Target: a putative Fis-like DNA-binding protein from Gammaproteobacteria.

Target sequence: MGPGPANDEPAAVSSSSGERTETLGQSVTRAVQNYLGAMEEQRVDDLYELVLTQVERPLLECAMRHTGDNQSRAAELLGVSRGTLRARLKKYGML

Starting minibinder sequence: MSERERKKGIATIIAMAGFAPYLQSVLRDPSASREEKRFVAEQFLRGMRQAIEDARAAGVSPEEADRALREAIERNGLDFEEFRRELERFMRES

Modelled complex:
Amino acid sequence: MGPGPANDEPAAVSSSSGERTETLGQSVTRAVQNYLGAMEEQRVDDLYELVLTQVERPLLECAMRHTGDNQSRAAELLGVSRGTLRARLKKYGML
Amino acid sequence: MSERERKKGIATIIAMAGFAPYLQSVLRDPSASREEKRFVAEQFLRGMRQAIEDARAAGVSPEEADRALREAIERNGLDFEEFRRELERFMRES
């Protein structure tokens, strides 16, 4: 539902016991909507980085572990240039 | 600390709670491996712990942070005590 209705629909979580009822993308959508709602009239200027950090950091961490800290192989695994990977690792203090 | 920074701290906790239904659905998925369940749980806990630490640094009290977390989990359609127990049981057994 758009930003007007206050009706939460929890059905996806409890509708089918023992099955995955939500994708990761749906959870990101909810996190974004939660953040924007909680900020109300406050200026929001870092939404992209807020959300990206929650996903990107664990992604990079997993890729580096998987490749034994081999940056070239991790960059290949991630589908980015080594330069891009190094910049992101530096951003998160992972160098 | 400014009121904006305090509100941003609380909003970040609320944002991270948005991942809780996904985590619960993964924990309940019989086709998900124990390794996948552990990974998702650890990332959720890491992100939430960081959000709480940041909120505390912005002047949010422990009680205020705890209330924000519980209310956000429940606003997402989960029973907070059930979610907490389920996650704790999994982490203890893993």
């Amino acid at each position: 539902m758009g930003p007007g209705p206050a009706n939460d629909e929890p059905a996806a979580v409890s509708s089918s016991s023992g099955e995955r009822t939500e994708t990761l993308g749906q959870s990101v959508t909810r996190a974004v909507q939660n953040y924007l709602g909680a900020m109300e009239e406050q200026r929001v200027d870092d939404l992209y980085e807020l959300v990206l950090t929650q996903v990107e950091r664990p992604l990079l961490e997993c890729a580096m572990r998987h490749t034994g800290d081999n940056q070239s192989r991790a960059a290949e695994l991630l589908g980015v240039s080594r330069g891009t990977l190094r910049a992101r690792l530096k951003k998160y203090g992972m160098l | 600390m400014s009121e904006r920074e305090r509100k941003k701290g609380i909003a970040t906790i609320i944002a991270m709670a948005g991942f809780a239904p996904y985590l619960q659905s993964v924990l309940r998925d019989p086709s998900a491996s124990r390794e996948e369940k552990r990974f998702v749980a650890e990332q959720f806990l890491r992100g939430m712990r960081q959000a709480i630490e940041d909120a505390r640094a912005a002047g949010v009290s422990p009680e205020e942070a705890d209330r924000a977390l519980r209310e956000a989990i429940e606003r997402n359609g989960l029973d907070f005590e059930e979610f907490r127990r389920e996650l704790e049981r999994f982490m203890r057994e893993s």

Every structure and binding effect described here is predicted by computation rather than measured in a laboratory.

## Candidate 1: Q43E

Does the binder swap Q43E retain, exceed or fall short of the binding of the parent sequence, here the starting design?

Prediction: It retains it. Q43, in the binder's second helix, rests against target P58. Glutamate keeps that contact and brings a negative charge near target E61, with no apparent net cost. The swap is not kept.

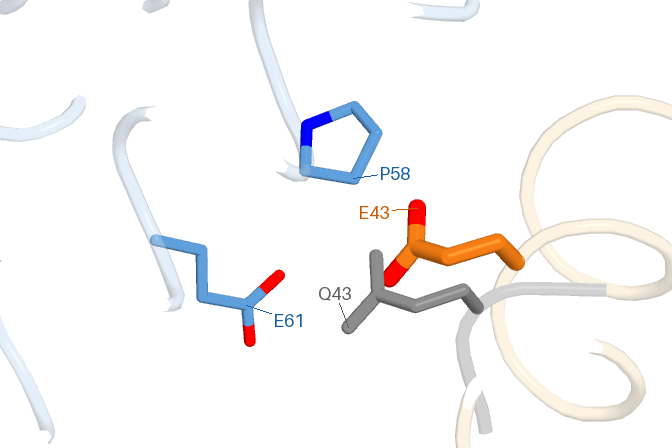
Q43E beside target P58 and E61, with the old side chain gray, the new one orange and target residues blue. Each close-up shows one of several predicted models, with close polar atoms joined by dashes; the text counts only contacts that most of the models share.

## Candidate 2: K7R

Is K7R an upgrade over the parent sequence for binding?

Prediction: No, it's a sideways move. In the binder's first helix, K7 lies against target M39 and Q42 and forms a salt bridge with E40. Arginine, also long and positive, does the same, and its added hydrogen bond to the target's A38 backbone brings no clear gain. Lysine stays.

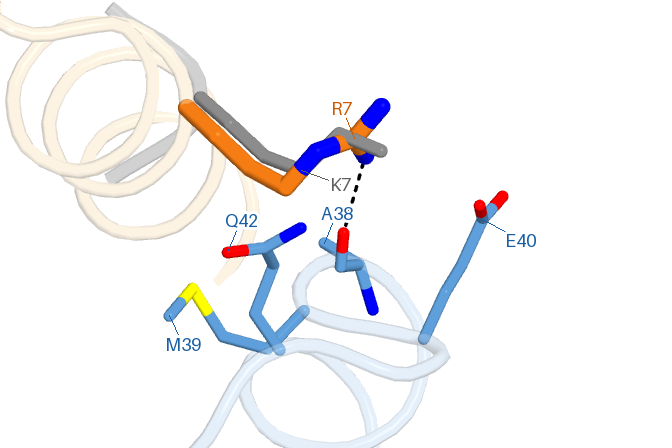
K7R with target A38, M39, E40 and Q42.

## Candidate 3: R75F

Would R75F count as an affinity-maturing change?

Prediction: No, affinity stays flat. R75, in the binder's third helix, has no lasting contact with the target, and phenylalanine only grazes target N34. The ring probably buries too little surface to matter, and the parent sequence stands.

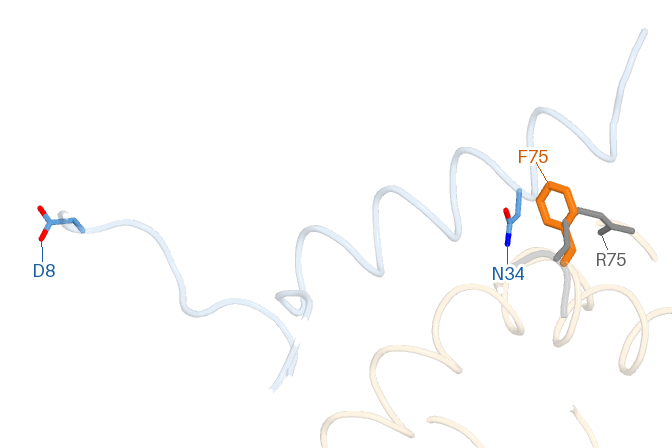
R75F with target D8 and N34.

## Candidate 4: E36K

Is binding impaired by E36K?

Prediction: Yes, severely. E36, in the binder's second helix, forms a salt bridge with target R20. The lysine variant has no reliable modelled placement on the target, plausibly because reversing the charge turns attraction into repulsion. Glutamate stays.

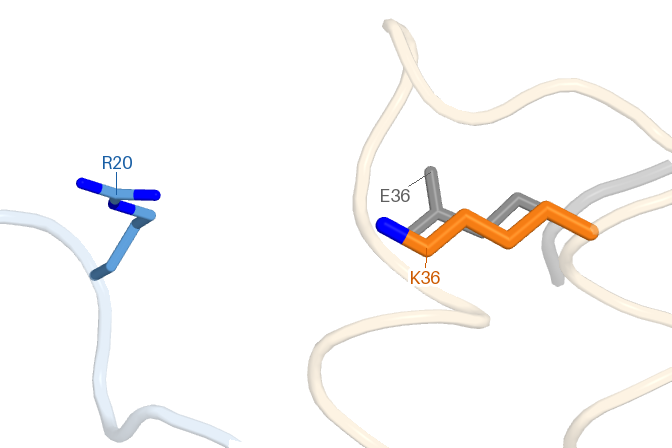
E36K with target R20.

## Candidate 5: G18D

Does G18D retain, exceed or fall short of the parent sequence's binding?

Prediction: It falls far short. G18, in the binder's first helix, makes a backbone hydrogen bond to target R30. Aspartate might seem a natural partner for that arginine, but no dependable complex emerges. The helix may approach too closely to leave room for this side chain, and the swap is dropped.

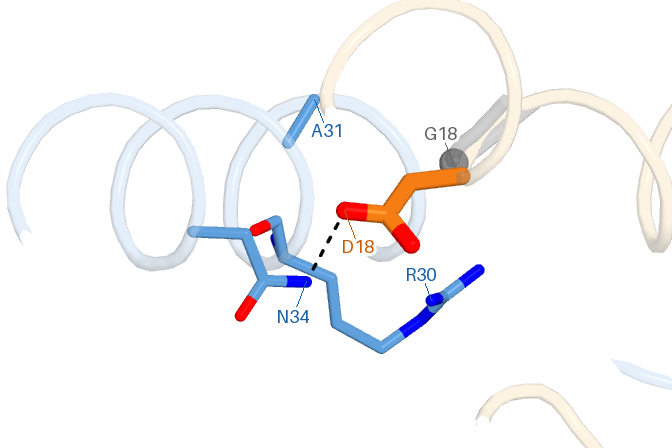
G18D with target R30, A31 and N34.

## Candidate 6: Q24A

Is Q24A an upgrade for binding?

Prediction: No, it's a sideways move. Q24, in the binder's first helix, merely brushes target V13, and alanine makes no persistent contact. The glutamine appears to contribute little, though it remains in the parent sequence.

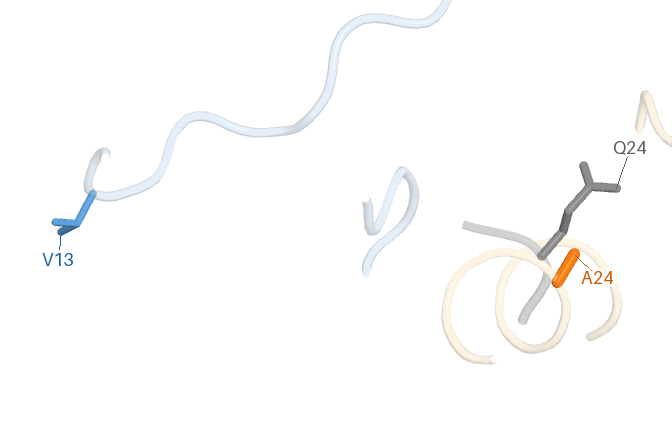
Q24A with target V13.

## Candidate 7: G18N

Would G18N mature affinity?

Prediction: No, it erodes affinity sharply. With asparagine replacing the glycine whose backbone bonds to target R30, the binder's placement is again uncertain. Asparagine is neutral and about the size of aspartate, so crowding explains both results better than charge does. Glycine stays.

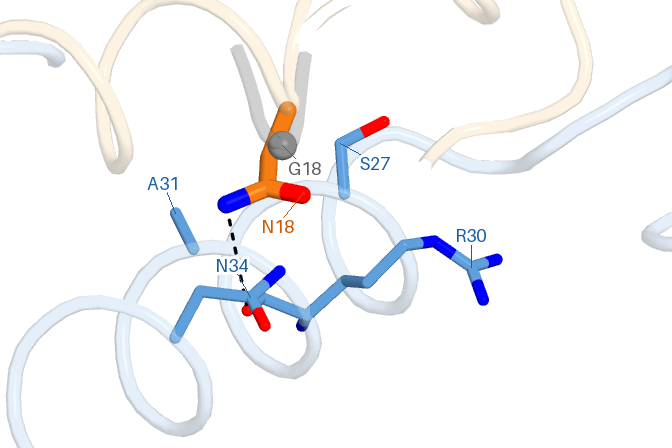
G18N with target S27, R30, A31 and N34.

## Candidate 8: F19Y

Does F19Y impair binding?

Prediction: No, it's preserved. F19, in the binder's first helix, sits against target S27, V28 and A31. Tyrosine keeps these contacts and adds a hydrogen bond to target Q54, while binder P30 loses touch with target G18. The shared aromatic ring probably does most of the work, and the swap is not adopted.

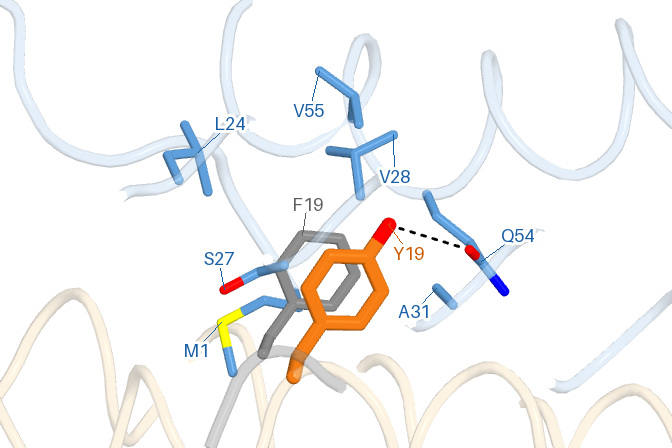
F19Y with target residues including S27, V28, A31 and Q54.

## Candidate 9: A11L

Does A11L retain, exceed or fall short of the parent sequence's binding?

Prediction: It falls well short, by a large margin. A11, in the binder's first helix, nestles among target Y35, A38 and M39. Leucine suits that nonpolar setting chemically, yet leaves the binder without a trustworthy placement. A methyl group may already fill the space, so alanine stays.

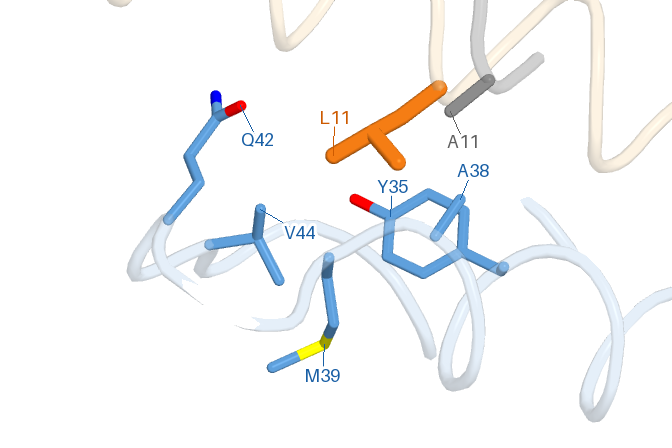
A11L with target Y35, A38, M39, Q42 and V44.

## Candidate 10: A15V

Is A15V an upgrade over the parent sequence?

Prediction: No, it's a steep downgrade. A15, one helical turn beyond A11, touches target Y35. The valine variant gives no reliable complex, so the cause can only be inferred: valine branches right next to the backbone, which suits helices poorly and may crowd the target. The swap is discarded.

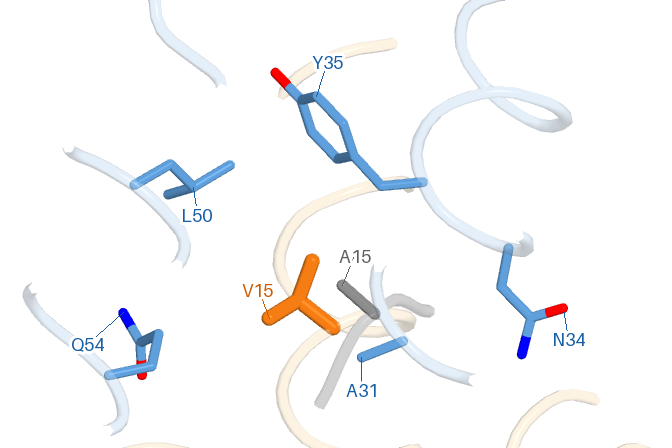
A15V with target A31, N34, Y35, L50 and Q54.

## Candidate 11: A15K

Would A15K be an affinity-maturing change?

Prediction: No, it erodes affinity heavily. Replacing the alanine against target Y35 with lysine also leaves the binding arrangement unresolved. A likely reason is the cost of taking a charged group out of water and into largely nonpolar surroundings. The parent sequence is unchanged.

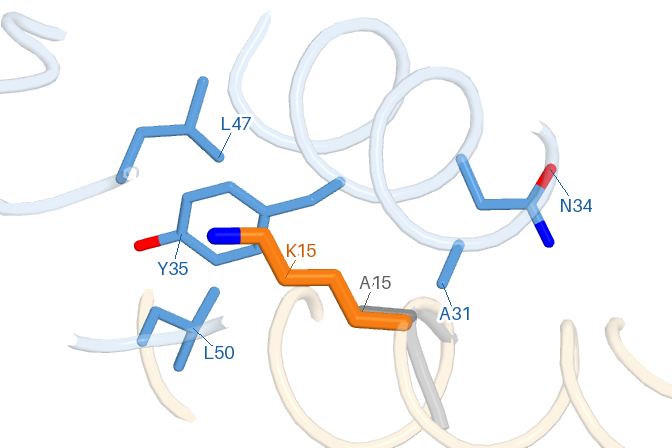
A15K, overlaid on the earlier design's pose, with target A31, N34, Y35, L47 and L50.

## Candidate 12: M16R

Is binding impaired by M16R?

Prediction: No, it's preserved. M16, in the binder's first helix, leans on target Q54, and arginine does likewise. Both chains are long and flexible, and the site is perhaps open enough for the charge to stay in water. Methionine is kept.

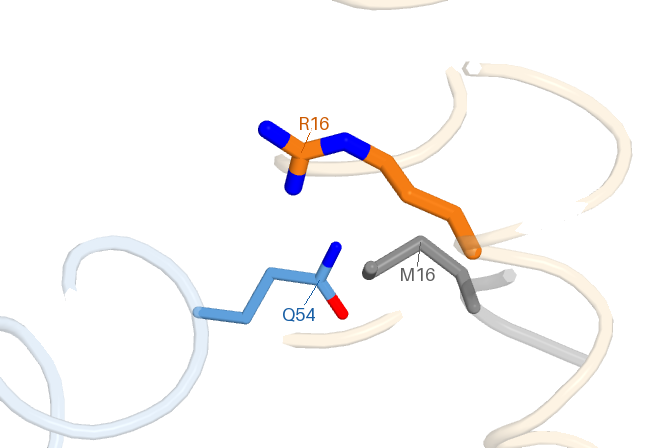
M16R with target Q54.

## Candidate 13: Q43L

Does Q43L retain, exceed or fall short of the parent sequence's binding?

Prediction: It exceeds it. Leucine meets target P58 as glutamine did, but a hydrocarbon side chain probably suits the proline ring better than either glutamine or glutamate. Elsewhere, binder R46 settles against target E61, while binder P30 and N76 lose their packing with target G18 and R30, respectively. Q43L enters the parent sequence.

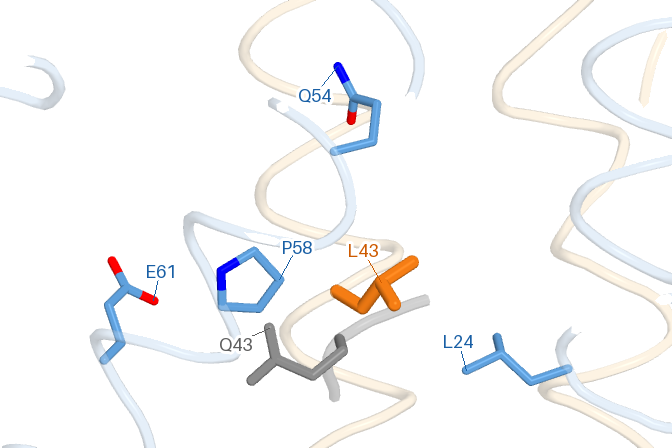
Q43L with target L24, Q54, P58 and E61.

## Candidate 14: Q50M

Is Q50M an upgrade over the parent sequence, which now carries Q43L?

Prediction: Yes, it's an upgrade. Q50, farther along the binder's second helix, only skims target R57. Methionine lies across target R57, P58 and E61, likely covering the proline and the hydrocarbon stems of its charged neighbors. New salt bridges, from binder R49 to target E61 and binder D54 to target R57, may help too. Q50M is carried forward.

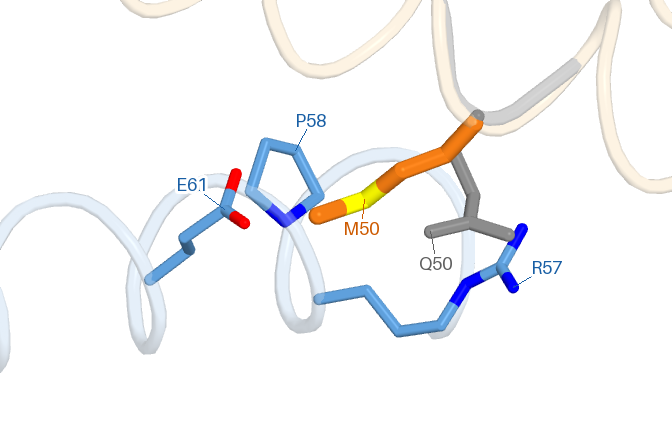
Q50M with target R57, P58 and E61, the old binder overlaid on the new pose.

## Candidate 15: A15L

Would A15L mature the affinity of the Q43L/Q50M parent sequence?

Prediction: Yes, it matures affinity. Where alanine touches only target Y35, leucine also reaches A31. Binder L43 gains contact with target C62, although binder I14 loses a backbone hydrogen bond to target N34.

Size alone therefore seems not to explain the valine and lysine results, though those arose in an earlier parent sequence. Leucine is uncharged, favors helices and branches farther from the backbone, which may let it fit. A15L is kept.

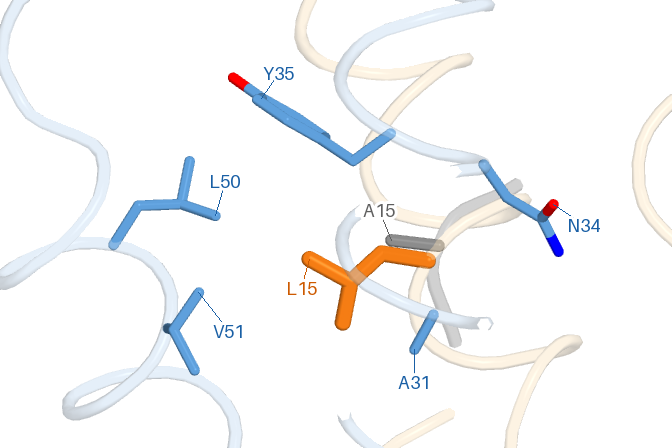
A15L with target A31, N34, Y35, L50 and V51.

## Candidate 16: K7R

Is binding impaired by K7R in the Q43L/Q50M/A15L parent sequence?

Prediction: No, it's preserved. Arginine again reproduces lysine's packing with target M39 and Q42 and its salt bridge to E40. Binder R4 gains a salt bridge to target D45, while binder S25 slips away from target R20. Either positive residue seems to serve, and lysine remains.

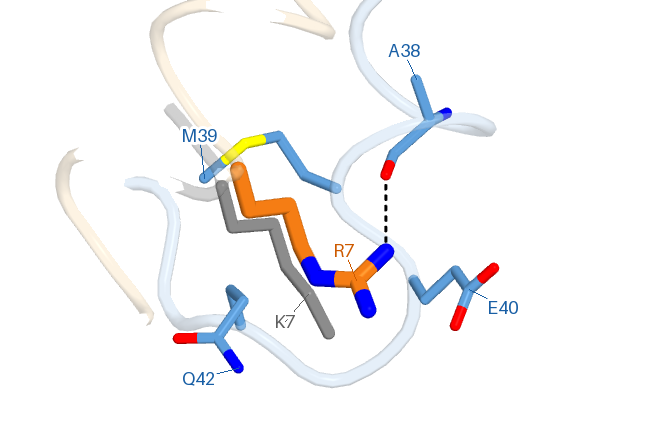
K7R with target A38, M39, E40 and Q42.

## Candidate 17: R46T

Does R46T retain, exceed or fall short of the parent sequence's binding?

Prediction: It exceeds it. R46, in the binder's second helix, contacts target P58 and forms a salt bridge with E61, but sits near the positive target R65. Threonine still touches P58 and E61, adds target C62, and hydrogen-bonds to R65.

Trading repulsion for a hydrogen bond and a snugger fit may outweigh the lost salt bridge, even though binder R49 now lies near target R65. R46T joins the parent sequence.

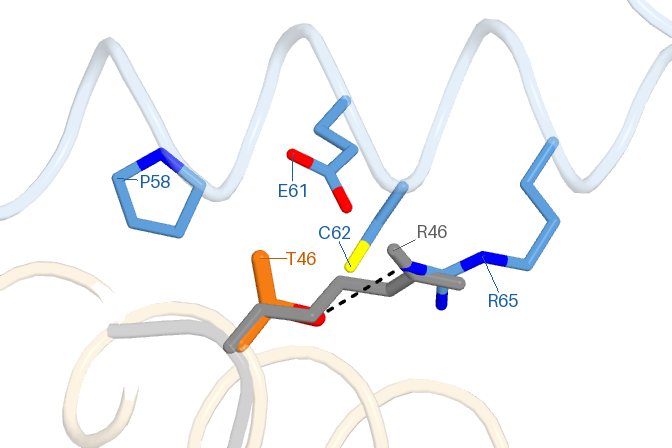
R46T with target P58, E61, C62 and R65.

## Candidate 18: L15Q

Is L15Q an upgrade over the parent sequence?

Prediction: No, it's a major downgrade. Glutamine keeps leucine's contacts with target A31 and Y35 and also reaches Q54. Nearby contacts shift, with binder K8 meeting target Y35 and binder A11 losing target A38. The contacts alone do not explain so large a drop, but burying a polar amide in a nonpolar site could, consistent with the lysine result. Leucine stays.

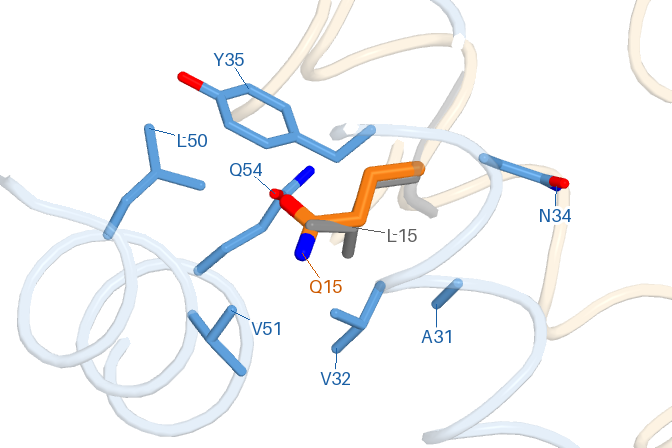
L15Q with target residues including A31, Y35 and Q54.

## The design and its target

The best design overall carries A15L/Q43L/R46T/Q50M. It is predicted to bind far better than the starting design, and its modelled interface is confident.

Final sequence: MSERERKKGIATIILMAGFAPYLQSVLRDPSASREEKRFVAELFLTGMRMAIEDARAAGVSPEEADRALREAIERNGLDFEEFRRELERFMRES

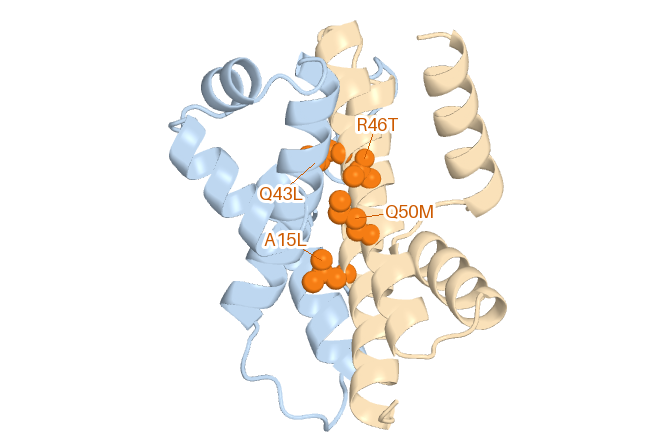
The whole final complex, with the target pale blue, the binder pale orange and side chains that differ from the start as orange spheres.

Along the binder's first helix, the predictions favor a precise fit against the target stretch from S27 to M39. That means alanine at binder position 11, leucine at 15, glycine at 18 and an aromatic ring at 19. Lysine or arginine at 7 pairs with target E40, and glutamate at 36, in the second helix, pairs with target R20.

Farther along that second helix, they favor covering the target surface around P58 and C62 with nonpolar leucine at binder position 43 and methionine at 50. Between them, a small, neutral threonine at 46 can hydrogen-bond to target R65, while binder R49 and D54 pair with target E61 and R57.

The predictions disfavor added bulk at binder positions 11 and 18, valine or a polar or charged side chain at 15, and a positive charge at 36. The swaps tried at 16, 24 and 75 make little predicted difference, and an extra hydrogen bond, as at 7 or 19, does not by itself promise tighter binding.